The target is a HesB/YadR/YfhF-family protein from Paenibacillaceae. Its binding site spans several strands, nearby loops and a helical edge, mixing aromatic and charged side chains with exposed backbone. All structures and binding outcomes here are computed, not measured.

Target sequence: MHLRVTAEAIQRFQSDWGYSAGDTVRIFVRYSGFSASGPYSFGIMKDQPQHPAVSETVDGITFFMEENDLWFLDNRELVLDANGEDIVIVHDGMAI

Starting design, a 74-residue minibinder: SEYERNAKFMKRVLAKNKDDVEAVLKDGDKGALAALLDDPDVHSMFAYWAHRLKLPPGTSFVDALRIVARIANQ

Co-folded model of the target and the binder:
Amino acid sequence: MHLRVTAEAIQRFQSDWGYSAGDTVRIFVRYSGFSASGPYSFGIMKDQPQHPAVSETVDGITFFMEENDLWFLDNRELVLDANGEDIVIVHDGMAI
Amino acid sequence: SEYERNAKFMKRVLAKNKDDVEAVLKDGDKGALAALLDDPDVHSMFAYWAHRLKLPPGTSFVDALRIVARIANQ
């Protein structure tokens, strides 16, 4: 499993993002501009799966990534976590 | 393969957004550019190809769009 959602993150998604059972939530590699701090971040939004490659369902909410974004995972885990009120995306032990 | 999957994805994204892509490339239409950047598929497409082609920091979205459109016509 390359995608994980912590209990802390699911609580934030339900309370602050309005996600609930039956929702499908896409995580995608966001091209965050051509800045010196690096060109990539992650976006998170409700969307319908087209060609999902990894998924995790927690409390009836399905989080997924499309196969066209797998190149970024490089066979490593991506974790949706929370730090206080903020969602934190952790890739191979590093917050992104 | 990863390249083949992303090449098919790129062609689908460009076809889905054909009118906005043409408006940006031919006319520099800023409204069409904003619409493209609102599509998560456009972001995923640019991320892969910026990575694959090692585009330098500071490459504009319009230049990146021109490059991927050229690749799609290969």

The binder's third helix lies across the site, reaching target Arg26, Phe28, Tyr31 and Trp71, with its first and fourth helices at the margins. Residues below belong to the binder unless marked as the target's.

Problem: What does Ala47→Ser do in the third helix?

Solution: Predicted affinity is far higher, and this becomes the best design so far. Alanine rests against target Val29, Tyr40 and Trp71. Serine gives up the tryptophan contact but hydrogen-bonds to the target backbone at Val29 and Tyr31, and Thr59 also gains a bond to that tyrosine. A small hydroxyl probably satisfies backbone groups that a methyl can only cover.

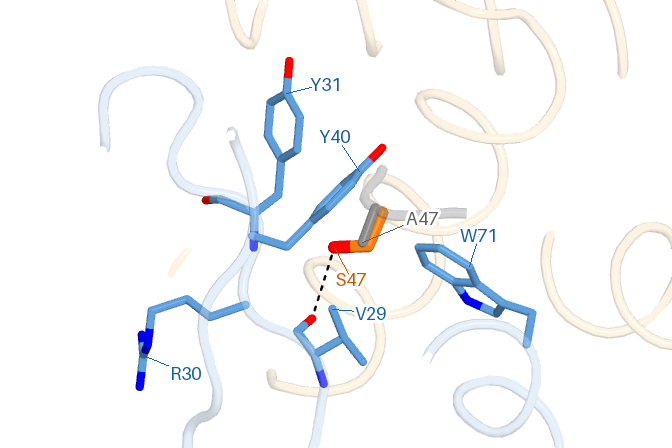
Ala47→Ser beside target Val29, Tyr31 and Tyr40, with the old side chain gray, the new one orange and target residues blue. The close-ups each come from a single predicted structure, whose polar contacts are dashed; a bond that most other predictions lack is treated as absent in the text.

Problem: How does Arg5→Met + Asn6→Thr + Phe46→Lys fare?

Solution: It underperforms in silico and is dropped. The first helix loses Arg5's salt bridge to target Glu67 and Asn6's hydrogen bond to target Asn68. Lys46 bonds to the backbone of target Tyr31, but His43 and Thr59 stop doing so. Any of these changes could contribute.

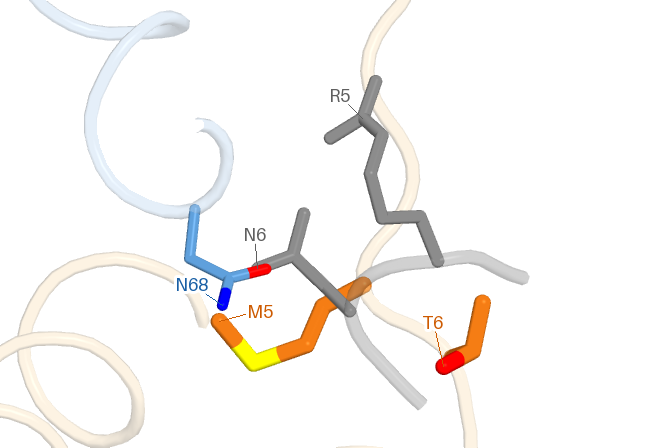
Arg5→Met + Asn6→Thr near target Asn68, with the old binder overlaid on the new pose.

Problem: What happens with His43→Asp in the third helix?

Solution: The modelled interface deteriorates sharply, so histidine stays. Aspartate forms a salt bridge with target Arg30 but lacks histidine's contact with target Phe28 and its bond to the backbone of target Tyr31. Pairing charges apparently cannot make up for that.

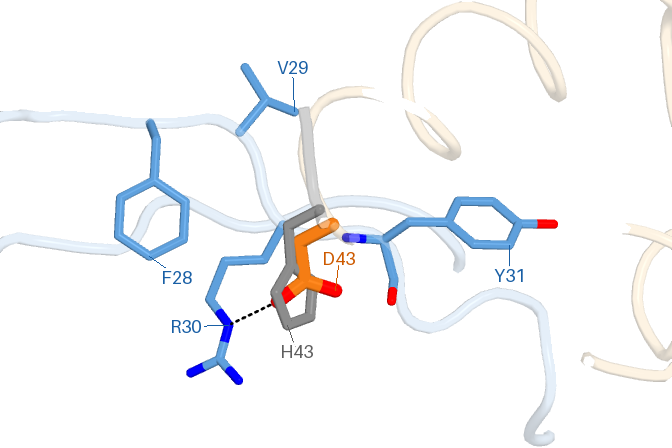
His43→Asp among target Phe28, Arg30 and Tyr31.

Problem: Where does Ser47→Thr + Phe61→His lead?

Solution: Predicted affinity is lower, and neither swap is kept. Threonine retains a hydroxyl, yet loses serine's bonds to the target backbone and its contact with target Tyr40, perhaps because the extra methyl crowds the site. In the fourth helix, His61 still meets target Tyr31, though it may share the blame.

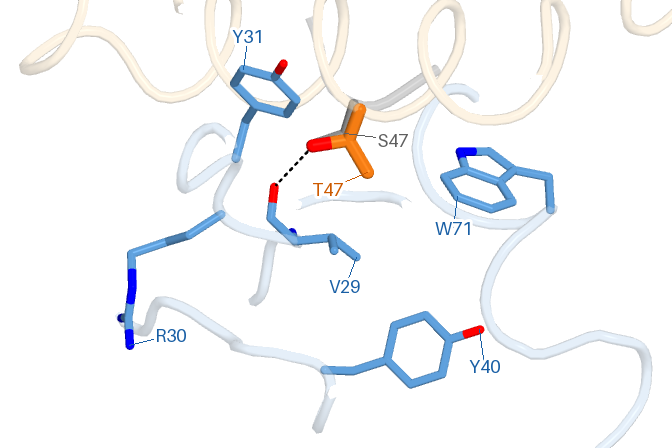
Ser47→Thr beside target Val29, Tyr31 and Tyr40.

Problem: What comes of Pro40→Trp, early in the third helix?

Solution: It underperforms badly in silico and is discarded. Proline nestles against target Arg26, Phe28 and Met45. Tryptophan may be too bulky here, but this variant cannot be placed reliably on the target, so its contacts are unknown.

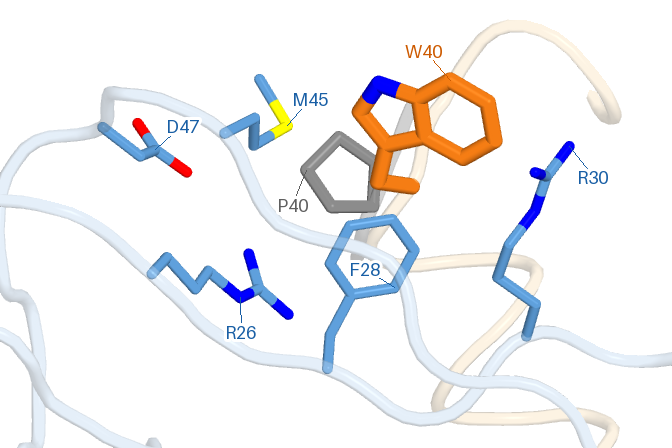
Pro40→Trp near target Arg26, Phe28 and Met45.

Problem: How does Asn6→Ser + His43→Leu + Gly58→Arg compare?

Solution: Predicted affinity is much lower, so the set is dropped. Ser6 lets go of target Asn68, and Leu43 loses target Phe28 while keeping a backbone bond to target Tyr31. Loop residue Arg58 reaches target Ser35, but Ser44's bond to target Arg26 disappears. No single swap can be blamed.

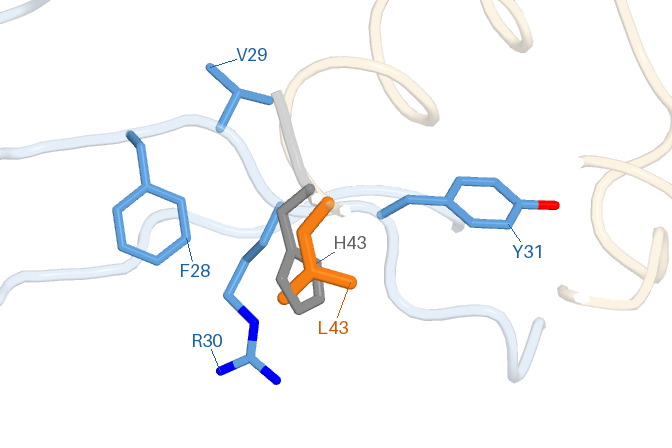
His43→Leu among target Phe28, Arg30 and Tyr31.

Problem: What is the effect of Asp41→Trp in the third helix?

Solution: The modelled interface deteriorates greatly, and the swap is rejected. Tryptophan touches target Arg26, Gln50 and Glu66 and hydrogen-bonds to target Asp47. However, aspartate's salt bridge to target Arg26 is gone, and Pro40 and His43 both lose contacts. The large ring probably unsettles its neighbors.

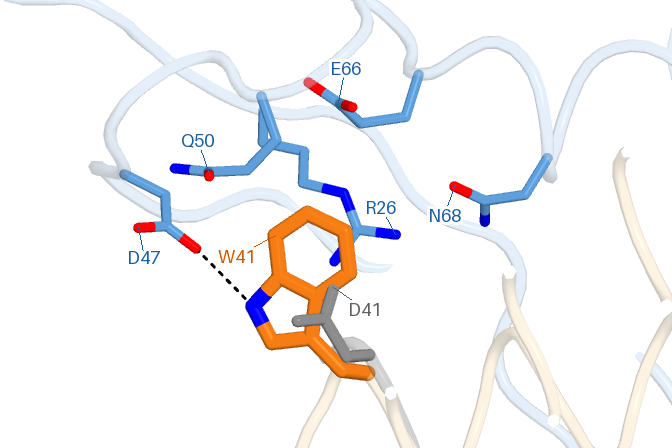
Asp41→Trp with target Arg26, Asp47, Gln50 and Glu66.

Problem: What follows from Leu55→Ile + Ile71→Val?

Solution: The pair outperforms the best design so far in silico and replaces it. Neither position, one in a loop and one in the fourth helix, touches the target consistently before or after, and Thr59 loses its bond to target Tyr31. The contacts do not explain the gain.

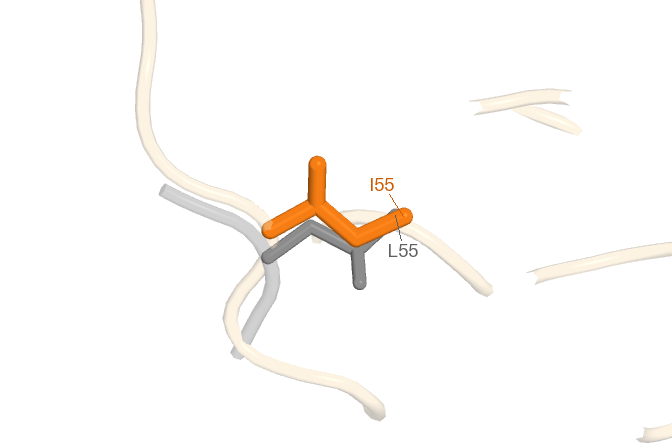
Leu55→Ile, with no target residue near enough to draw.

Problem: How does the design respond to Glu2→Trp + Thr59→Asn?

Solution: Predicted affinity is far lower, and both swaps are left behind. In the first helix, Trp2 keeps glutamate's contact with target Trp71 and adds target Leu70. Asn59 loses only a faint brush with target Gly33 and Phe34. Nothing here clearly accounts for so large a drop.

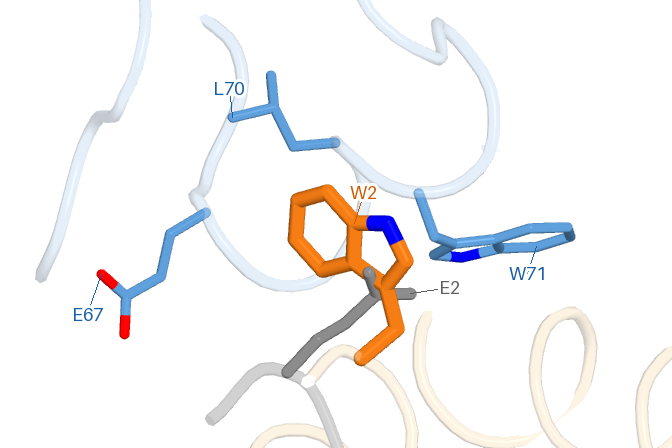
Glu2→Trp near target Glu67, Leu70 and Trp71.

Problem: What about His43→Gln + Ser47→Ala?

Solution: This trial underperforms by a wide margin in silico and is set aside. Glutamine keeps the bond to the backbone of target Tyr31 but no longer lies against target Phe28 and Arg30. Alanine forfeits serine's bonds to target Val29 and Tyr31, which the first trial suggests is costly by itself.

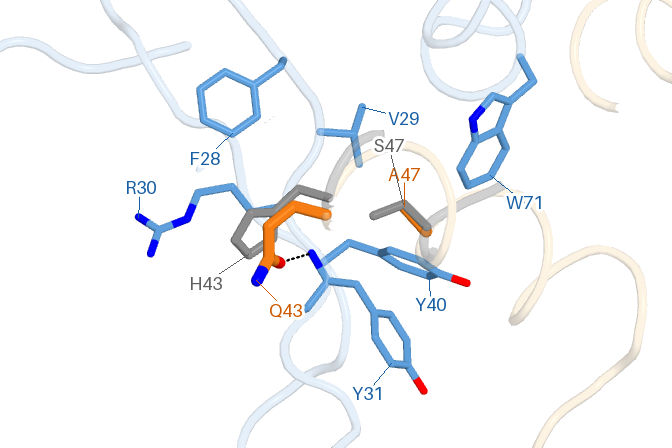
His43→Gln + Ser47→Ala beside target Phe28, Val29, Arg30 and Tyr31.

Problem: What does Pro40→Gln + Ala50→Gln change?

Solution: The modelled interface deteriorates steeply, so neither is kept. Gln40 still touches target Phe28 and Met45 but loses target Arg26. Position 50 stays against target Tyr31, while neighboring His51 loses its backbone bond to target Tyr40. One or both positions may need a compact residue.

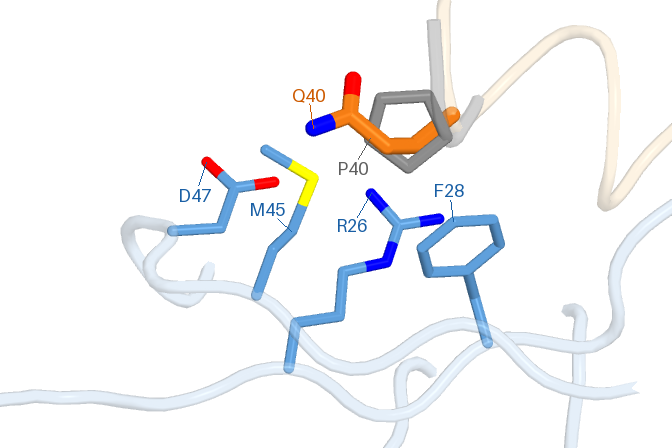
Pro40→Gln near target Arg26, Phe28 and Met45.

Problem: How does His43→Asn + Ser60→Asn + Ala64→Ile turn out?

Solution: Predicted affinity is lower, and the best design so far stands. Asn43 keeps histidine's partners, Asn60 loses a glancing contact with target Phe34, and position 64 shifts from grazing that residue to touching target Tyr31. These modest changes leave the cause unclear.

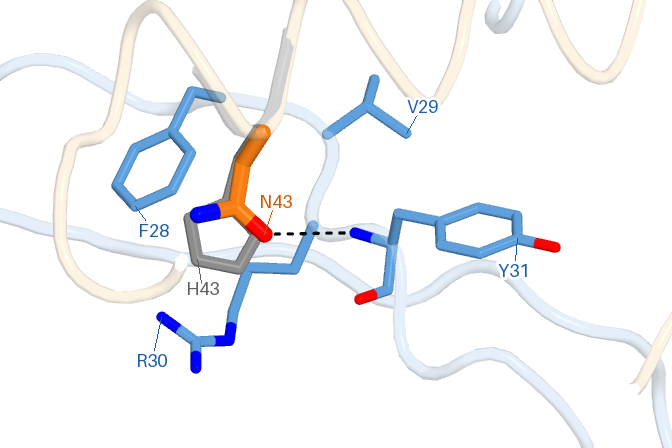
His43→Asn among target Phe28, Arg30 and Tyr31.

Problem: What results from Phe46→Leu + Pro57→Leu?

Solution: The modelled interface improves, and both swaps carry forward. Leu46 keeps target Tyr31 but releases target Phe34. In the loop, where proline only grazes target Gly33, Leu57 settles against target Phe34, Gly38 and Pro39. Thr59 and Ala64 also engage target Tyr31. Broader nonpolar contact may help, though the credit cannot be divided.

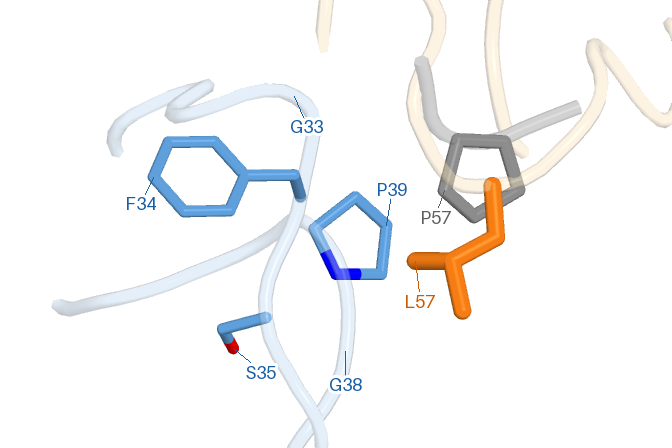
Pro57→Leu beside target Gly33, Phe34, Gly38 and Pro39.

Problem: Where does Phe61→Trp + Ala64→Thr leave the design?

Solution: Predicted affinity is essentially unchanged, and the pair is not adopted. Both fourth-helix positions keep touching target Tyr31 and add hydrogen bonds to it, while Thr59 loses its own. The new bonds may merely offset that loss and the cost of shedding water.

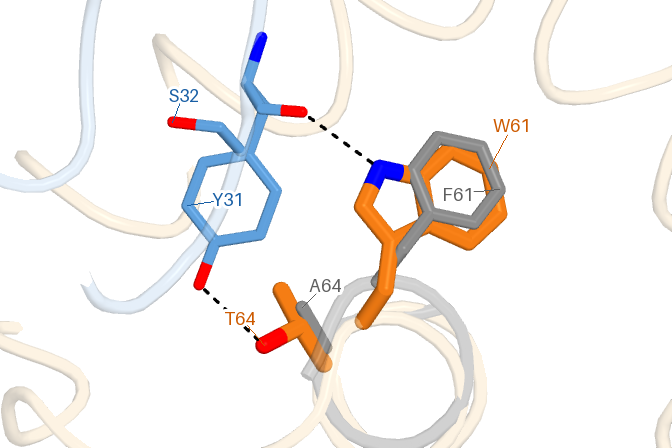
Phe61→Trp + Ala64→Thr near target Tyr31 and Ser32.

Problem: How does Asp41→Asn + Tyr48→Leu + Leu57→Pro fare?

Solution: Predicted affinity is higher, and all three swaps are kept. Asn41 trades the salt bridge with target Arg26 for a hydrogen bond, Leu48 takes over tyrosine's contact with target Trp71, and the restored Pro57 retains only target Pro39. A charge at position 41 thus seems dispensable here, but the contacts do not reveal which swap helps.

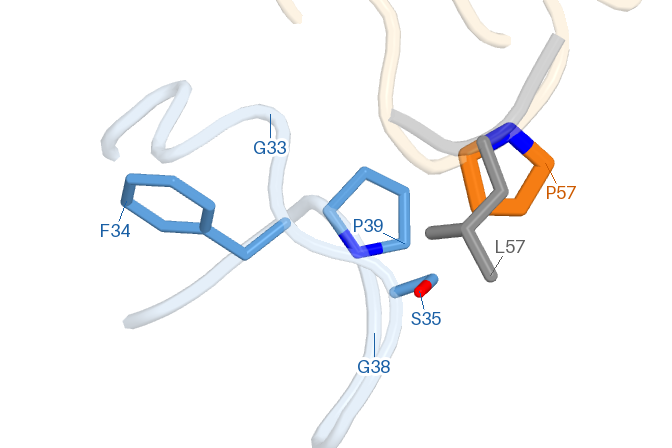
Leu57→Pro beside target Phe34, Gly38 and Pro39.

Problem: What happens with Phe9→Tyr + Leu46→Ile + Ala64→Ile?

Solution: The trio underperforms in silico and is dropped. Position 9 still meets target Asn68, and positions 46 and 64 still meet target Tyr31, so the contacts offer no explanation. Isoleucine branches close to the backbone and may sit less comfortably in these helices.

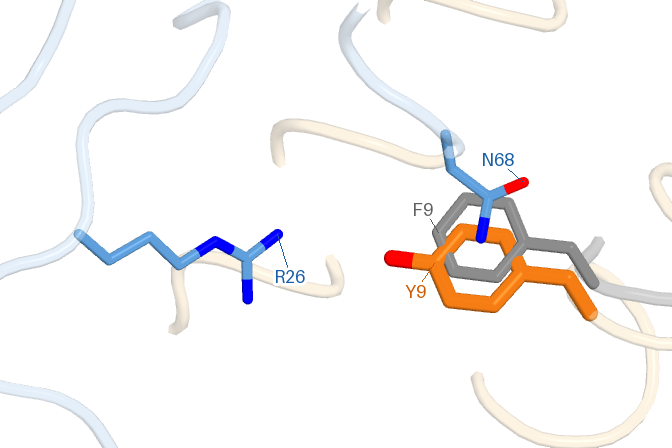
Phe9→Tyr near target Arg26 and Asn68.

The overall best design is: SEYERNAKFMKRVLAKNKDDVEAVLKDGDKGALAALLDDPNVHSMLSLWAHRLKIPPGTSFVDALRIVARVANQ

It carries Asp41→Asn + Phe46→Leu + Ala47→Ser + Tyr48→Leu + Leu55→Ile + Ile71→Val. Its interface is modelled with confidence, and its predicted affinity is far higher than that of the starting design.

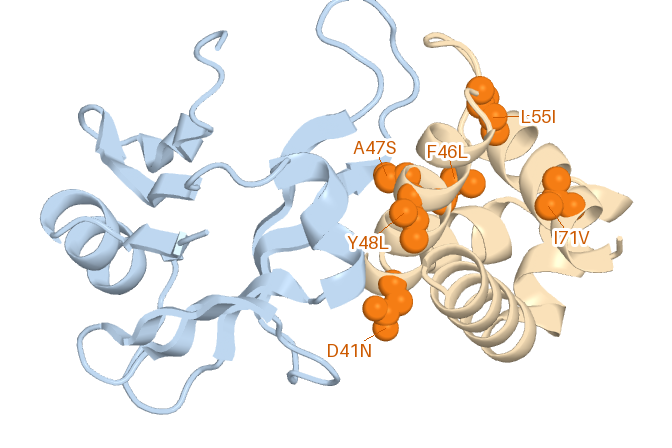
The final complex, with the target pale blue, the binder pale orange and side chains that differ from the start as orange spheres.

The predictions favor a binder whose third helix carries the interface and bonds to the target's exposed backbone. The clearest preference is serine at position 47, reaching target Val29 and Tyr31. They also favor histidine at 43, lying against target Phe28 and Arg30 while bonding to target Tyr31, and compact proline at 40. Small polar side chains at 41 and 44 suit target Arg26, and leucines at 46 and 48 suffice against target Tyr31 and Trp71. Ala50, His51, the following loop and the fourth helix fill out the surrounding contacts.

The same predictions argue against tryptophan at 40 or 41 and against replacing His43. Less certainly, since these swaps come in combinations, they disfavor threonine at 47 and isoleucine at 64. Extra contacts alone do not reliably raise predicted affinity, especially when they disturb the fit of the third helix.